A methionine on a short helical turn, set beside a face of β-strands, is the most distinctive residue of this site on the glycine cleavage system transcriptional repressor from Motilimonas. The strands offer a patch of hydrophobic side chains, with both acidic and basic residues around it.

Target sequence: MNTQFMATIAGSDRPNLLKILAEKTHNLGGKWLDSKISRLEGQLVGIIKIDMPEENMSALKAEFNAIADFHVSTSAINLVTVTECEQVEVRIEAKDKPGLISDITNLLDQKGVTIEHMENHRLSVAEMGTIVFYADMNLLVPVDLGTELLLDELKNINQDLRVEAVA

Starting design, a 69-residue minibinder: SRRRRRRFMREVMRRLVEYQREYIKAKKRGDEEEIRRTRERFKKDMREIGRKFGAEEEVERIIEEVLSQ

In silico complex, binder last:
Amino acid sequence: MNTQFMATIAGSDRPNLLKILAEKTHNLGGKWLDSKISRLEGQLVGIIKIDMPEENMSALKAEFNAIADFHVSTSAINLVTVTECEQVEVRIEAKDKPGLISDITNLLDQKGVTIEHMENHRLSVAEMGTIVFYADMNLLVPVDLGTELLLDELKNINQDLRVEAVA
Amino acid sequence: SRRRRRRFMREVMRRLVEYQREYIKAKKRGDEEEIRRTRERFKKDMREIGRKFGAEEEVERIIEEVLSQ
Repeated sequence: MNTQFMATIAGSDRPNLLKILAEKTHNLGGKWLDSKISRLEGQLVGIIKIDMPEENMSALKAEFNAIADFHVSTSAINLVTVTECEQVEVRIEAKDKPGLISDITNLLDQKGVTIEHMENHRLSVAEMGTIVFYADMNLLVPVDLGTELLLDELKNINQDLRVEAVA
Repeated sequence: SRRRRRRFMREVMRRLVEYQREYIKAKKRGDEEEIRRTRERFKKDMREIGRKFGAEEEVERIIEEVLSQ
């Protein structure tokens, strides 16, 4: 009897890590149905939807947790209410300020916009007395909100903030 | 003037963001040749901005700081 669950994985990256995790899953009769995996600064994180024999779930968790400097947790699959959305890639460029990410995320949350993916970077330039902020985001924008209106509101968060939708 | 100074800073800021974006993309791929080309384009473009606004020494210090990171 098969079951489906979410595995959350996190730890130090190393050669062939994903291959090892996939093999351990396969050897226990499991399949990766969906996954999102990211790497940053020698760390790997991921969320994986797994379908496998229920009796093998504990063994899989044990095998993943036996990997040095690596953790797994499992959780049930949550039902999510789906609102019709447009997927928009957005690029933000700004002079940094305290709370900039909080201001961005608060605006998006207030508008019912989901951040599906975000990465941001900062570059300190002491000669100019400034920090340069750059972010790429994949957004799910409710169709009744309007992407143009959202971009205009984002632009008003900070005086030097530039926002553009990318294909 | 203050208006000219603001335009200079705006142009520099935009080129810094562009550099950062290009560098991060190249670094993720380990593309050493593209990293080198990105740094050369950055220097060239920044020096043009410096000449345009009569700020060549300031621009060279900015270049040195950014490329040392």

All structures and outcomes here were computed, and none was measured. In the starting model, the binder's first helix lay across the strands and reached that methionine, target M128, while its third helix met the turn from target V125 to M128. Each candidate was made from the working design, the best up to that point, and its substitutions were carried forward only where stated.

## Candidate 1: M9G

M9G removed a first-helix side chain that rested against target M128. With this substitution, the binder was predicted to rank alongside the working design, which stayed unchanged. Glycine scarcely reached M128, binder L16 lost touch with it, and binder V66 left target V125. These contacts apparently contributed little in this background.

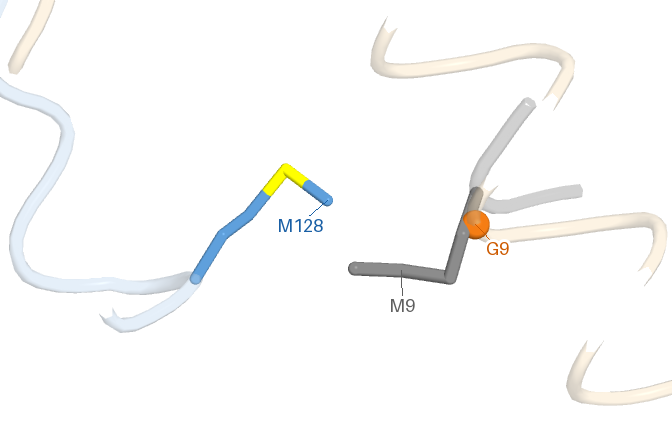
Binder M9G beside target M128, with the old side chain in gray, the new residue in orange and the target in blue. Only one of the repeated predictions is pictured each time, with dashes for its possible hydrogen bonds; a bond that most other predictions lack is treated as absent in the text.

## Candidate 2: R21P and R61L

R21P replaced a first-helix arginine that formed a salt bridge with target E93 and lay against Y134 and the like-charged R91. R61L replaced the third helix's salt-bridge partner for target E127. Introduced together, they were a large predicted setback for binding, and the binder could no longer be placed reliably. Proline probably disrupted the helix, and neither new residue could form a salt bridge, but their effects were not separated.

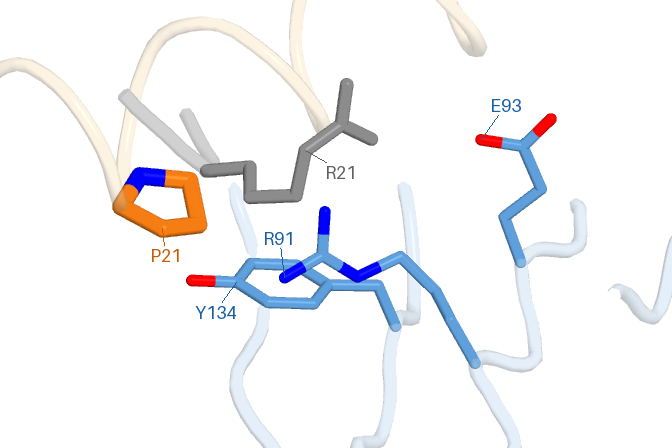
Binder R21P with target R91, E93 and Y134.

## Candidate 3: L16Q

L16Q put an amide on the first helix where leucine had nestled among target V125, M128 and V132. It was predicted to make the binder looser than the working design. Glutamine kept V125 and hydrogen-bonded to the backbone of target A126, but gave up M128 and V132, and binder I62 also left M128. The new hydrogen bond seemingly did not repay the loss of hydrophobic contact.

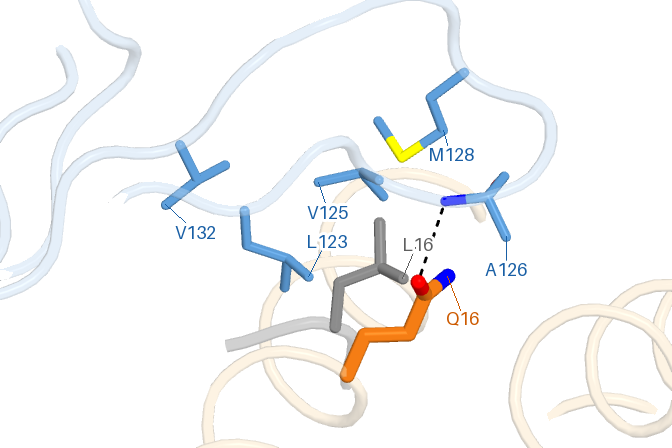
Binder L16Q among target L123, V125, A126, M128 and V132.

## Candidate 4: K28N and E65Q

K28N removed the first-helix lysine paired with target E119. E65Q neutralized a third-helix glutamate that lay against target V125 and A126 and hydrogen-bonded to the backbone of A126 and E127. With both, the binder was predicted to rank below the working design, and its placement became uncertain. Losing the salt bridge could have been responsible, as could offering the backbone a weaker, uncharged acceptor.

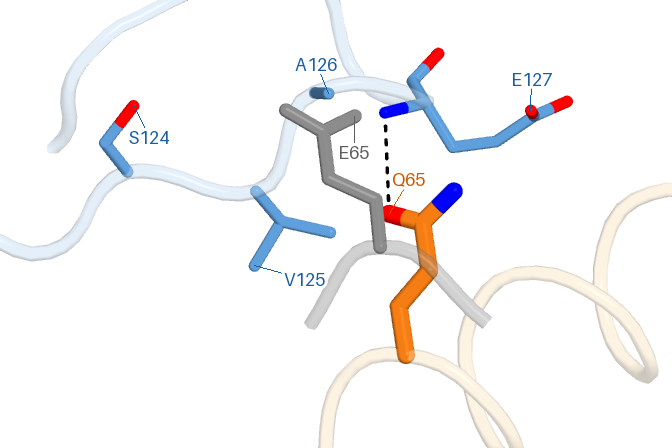
Binder E65Q beside target S124, V125, A126 and E127.

## Candidate 5: E65I

E65I changed only the glutamate that held the backbone of target A126 and E127. In this binder, it was a large setback for predicted binding, and no dependable arrangement of the complex emerged. A carboxylate suits the exposed backbone NH groups at the start of a helical turn. Isoleucine's side chain cannot accept their hydrogen bonds, so the substitution probably removed an anchor.

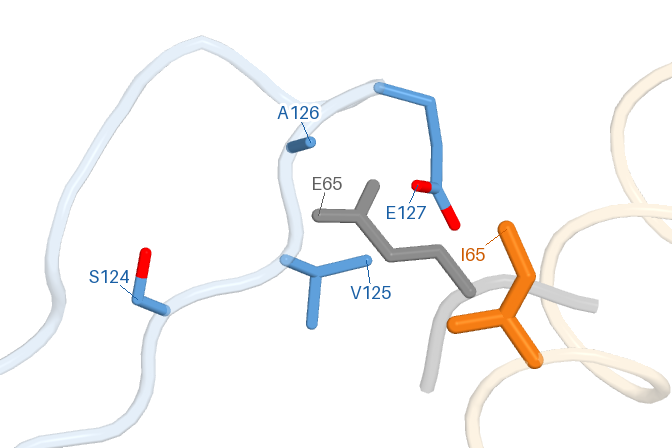
Binder E65I beside the target segment from S124 to E127.

## Candidate 6: E65M and Q69R

E65M put a flexible, nonpolar side chain at the same turn, while Q69R replaced the binder's last residue, which hydrogen-bonded to the backbone of target S124. The pair was expected to make the binder looser than the working design. The model was too uncertain to show new contacts. The result fitted a need for glutamate at position 65, although Q69R may have contributed.

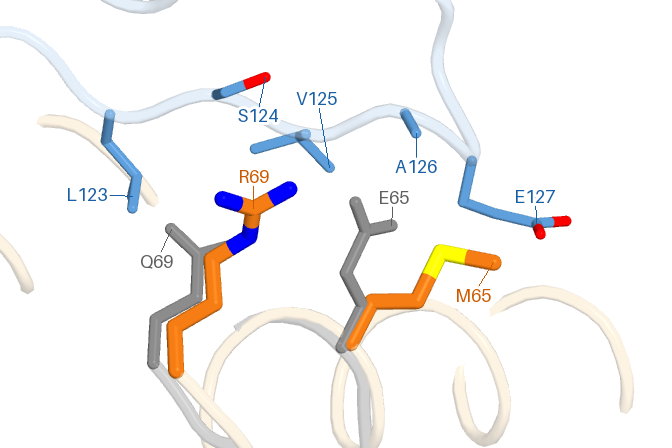
Binder E65M and Q69R, laid onto the earlier design's pose, with target L123 through E127.

## Candidate 7: M13E

M13E introduced an acid on the first helix where methionine had touched target K95 and V132. With it, the binder was predicted to rank above the working design, and the substitution was carried forward. Glutamate kept V132, reached target M128, formed a salt bridge with K95 and hydrogen-bonded to target T130. Binder Q20 also gained a hydrogen bond to the backbone of target R122. Glutamate probably made fuller use of this partly polar spot than methionine had.

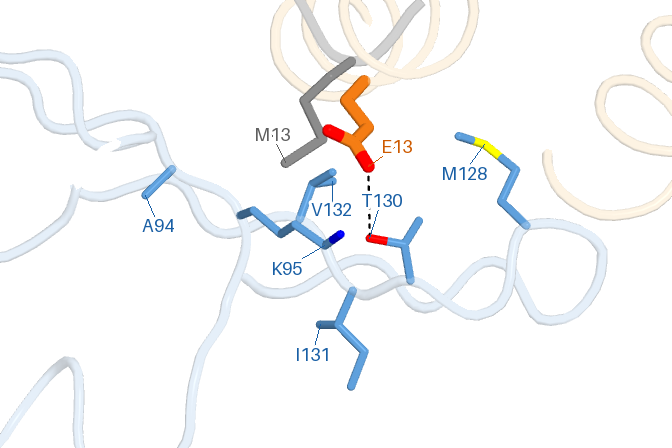
Binder M13E with target K95, M128, T130 and V132.

## Candidate 8: E13F

E13F exchanged the new glutamate, with its links to target K95 and T130, for an aromatic residue. This was a neutral change for predicted binding, so E13 stayed. Phenylalanine lay against target A94, K95 and V132, while binder Q20 lost its bond to target R122 and binder L16 left target L123. The ring's broad surface apparently made up for the polar interactions, suggesting that charge was only one way to fill this position.

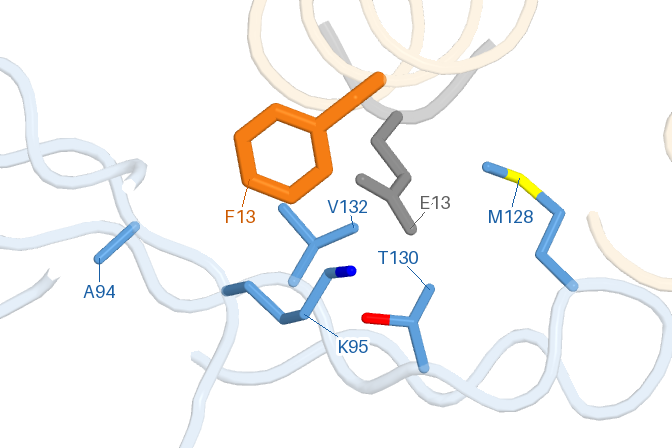
Binder E13F with target A94, K95, M128, T130 and V132.

## Candidate 9: R14W and E58K

R14W replaced a first-helix arginine pressed against the like-charged target R162, and E58K reversed a third-helix charge that only grazed target E127. Together they were predicted to make the binder tighter, and both joined the working design.

Tryptophan spread across target E93, A94, D160, L161 and R162, whereas K58 remained at the fringe of E127. Binder Q20 gained a hydrogen bond to the backbone of target H121, though binder E13 and L16 lost some packing and binder K25 neared the like-charged target R91. The contacts pointed to tryptophan covering more surface and relieving repulsion, but lysine may also have suited the acidic E127, and neither substitution was tried alone.

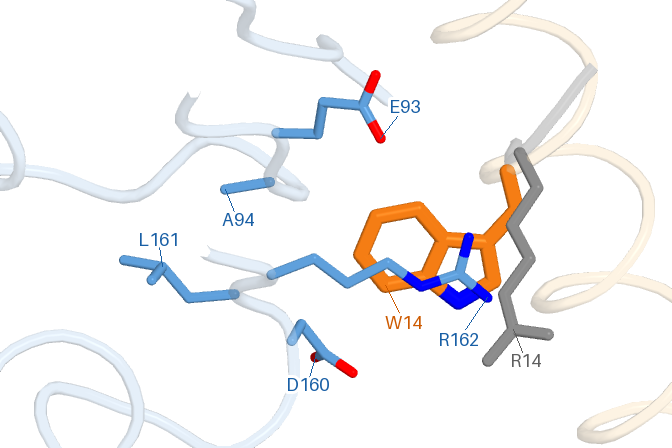
Binder R14W with target E93, A94, D160, L161 and R162.

## Candidate 10: L16V and R61V

L16V shortened the leucine touching target V125 and V132, and R61V removed the arginine paired with target E127. With these valines, the binder was predicted to rank far below the working design. V16 met target L123 instead of its former partners, and V61 touched E127 without a salt bridge. Binder E13 also lost its bridge to target K95, although binder R21 gained one to target D136. Poorer packing, lost charge pairs and valine's low helix propensity could all have contributed.

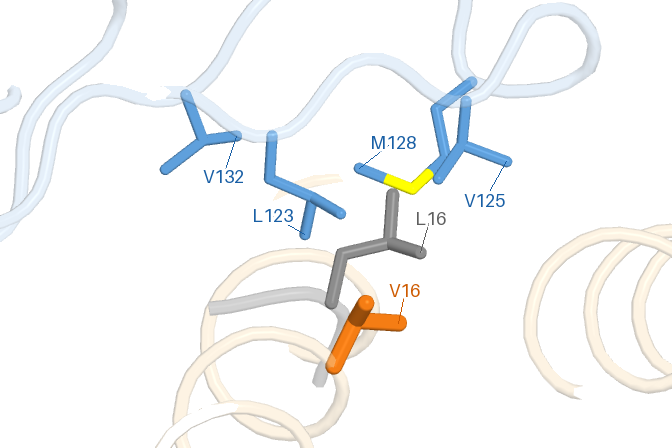
Binder L16V among target L123, V125, M128 and V132.

## Candidate 11: K28H and K58I

K28H replaced the lysine bridged to target E119, and K58I replaced the one skirting target E127. The combination was a large predicted setback for binding. Histidine found no lasting partner, and isoleucine stayed marginal to E127. Binder R10 lost its salt bridge to target D160, and binder W14 and Q20 gave up contacts with target L161 and the H121 backbone, respectively. Loss of the E119 pairing was a plausible cause, but removing the charge at position 58 could also have mattered.

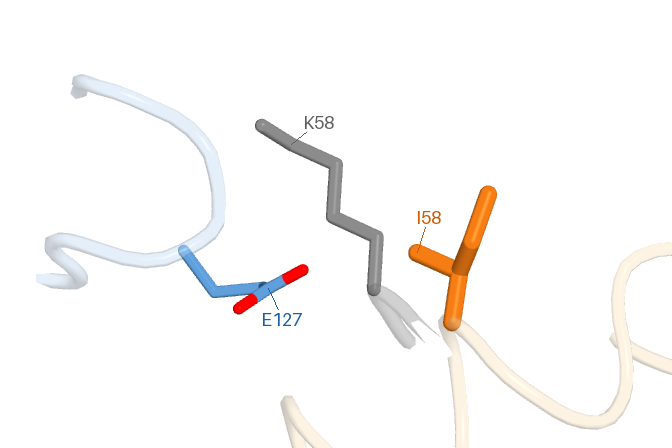
Binder K58I near target E127.

## Candidate 12: Q20L

Q20L replaced a first-helix glutamine that touched target H121 and L123 and hydrogen-bonded to the backbone of H121 and R122. It was predicted to make the binder tighter than the working design, and it was kept. Leucine settled among target H121, R122, L123, V132 and Y134. Covering this largely hydrophobic patch was probably worth more than the amide's hydrogen bonds, which came at the cost of shedding water.

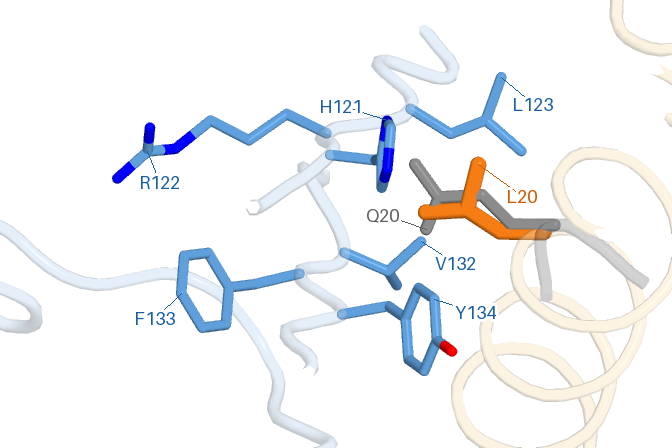
Binder Q20L with target H121, R122, L123, V132 and Y134.

## Candidate 13: L16M

L16M offered a longer, unbranched side chain where leucine met target V125 and V132. With it, the binder ranked below the working design in predicted binding. Methionine kept both partners, and binder V66 gained contact with target L123, so the contacts did not explain the decline. Methionine's greater flexibility may have made it costlier to hold in place.

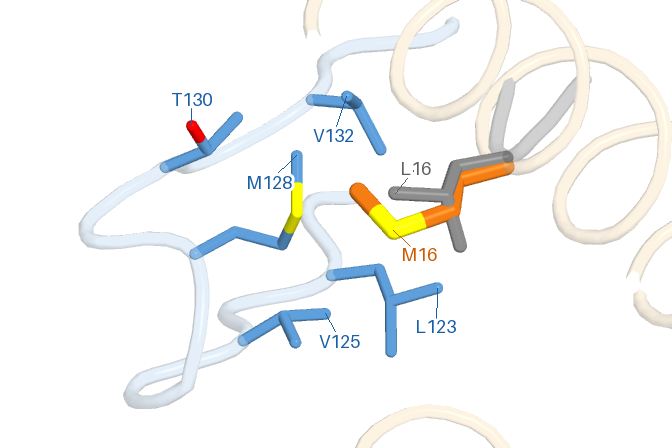
Binder L16M with target L123, V125, M128, T130 and V132.

## Candidate 14: I24V

I24V trimmed a carbon from the first-helix isoleucine resting on target H121. The change was computed to be neutral for binding, and I24 was retained. Valine still reached H121, suggesting that the extra carbon added little.

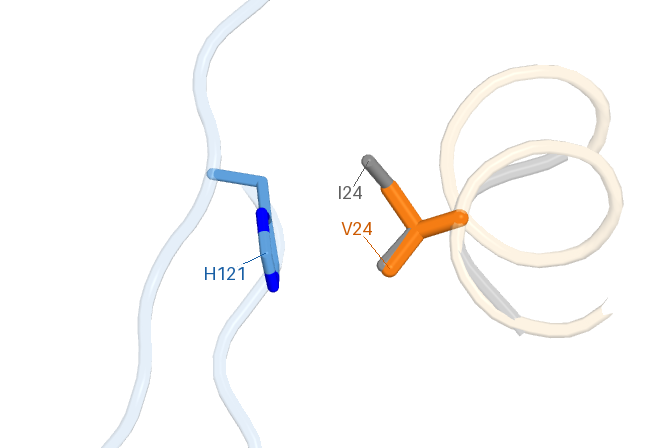
Binder I24V beside target H121.

## Candidate 15: E13F

E13F was tried again, now alongside W14, L20 and K58, replacing the glutamate bonded to target K95 and T130. It was predicted to make the binder neither tighter nor looser, and the working design kept E13. The ring again met target A94, K95 and V132, while binder W14 lost contact with target A94 and L161. As before, nonpolar contact seemed to offset the lost polar bonds.

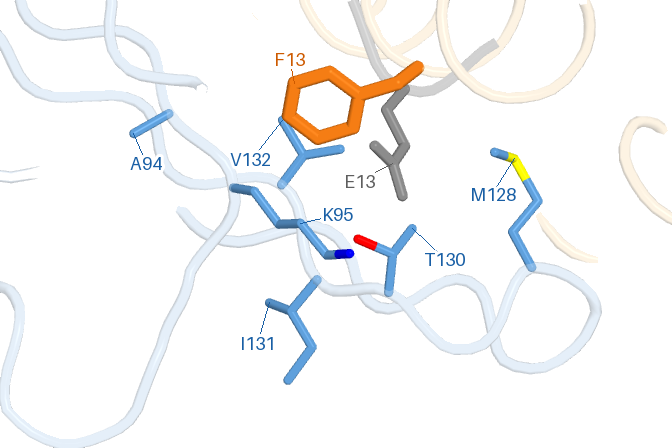
Binder E13F among target A94, K95, T130 and V132.

## Candidate 16: L16A

L16A cut the leucine between target V125 and V132 back to a methyl group. With it, the binder was predicted to rank below the working design. Alanine kept only V132, and binder V12 left target M128. New contacts, including binder F8 with M128 and binder Y19 with target L123, apparently did not compensate for the space left unfilled.

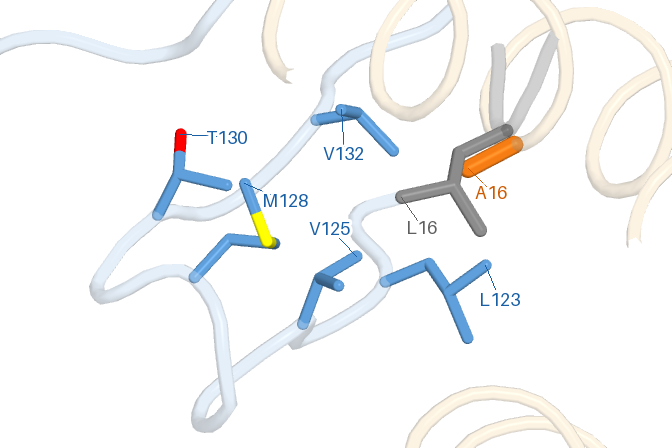
Binder L16A with target L123, V125, M128, T130 and V132.

## The resulting design and the site's preferences

The best design was candidate 12, carrying M13E, R14W, Q20L and E58K. Its predicted binding was far better than that of the start, and its interface was modelled with confidence.

Final sequence: SRRRRRRFMREVEWRLVEYLREYIKAKKRGDEEEIRRTRERFKKDMREIGRKFGAEEKVERIIEEVLSQ

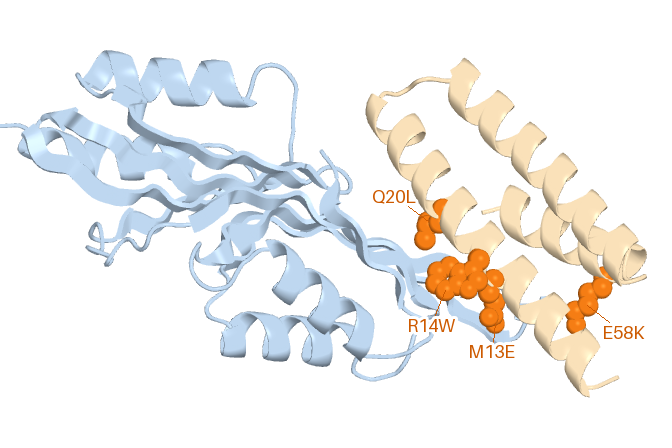
The whole final complex, with the target in pale blue, the binder in pale orange and side chains that differ from the start as orange spheres.

The predictions favored a hydrophobic center on the binder's first helix, with L16, V17 and L20 covering target L123, V125, V132 and Y134. Leucine outdid glutamine at position 20. At position 16 it outdid glutamine, methionine and alanine, suggesting that shape mattered as well as hydrophobicity. Position 13 took glutamate or phenylalanine about equally, position 24 tolerated valine, and position 9 tolerated glycine. Tryptophan at 14, facing target R162, was favored together with lysine at 58.

Around that center, the predictions favored keeping the polar contacts, most clearly binder E65 on the backbone of target A126 and E127. The salt bridges from binder R21, K28 and R61 to target E93, E119 and E127, respectively, also looked worth preserving, though that evidence came only from paired substitutions. The changes to avoid, by these predictions, were a nonpolar residue at 65, a polar, smaller or more flexible residue at 16, and probably proline within the first helix.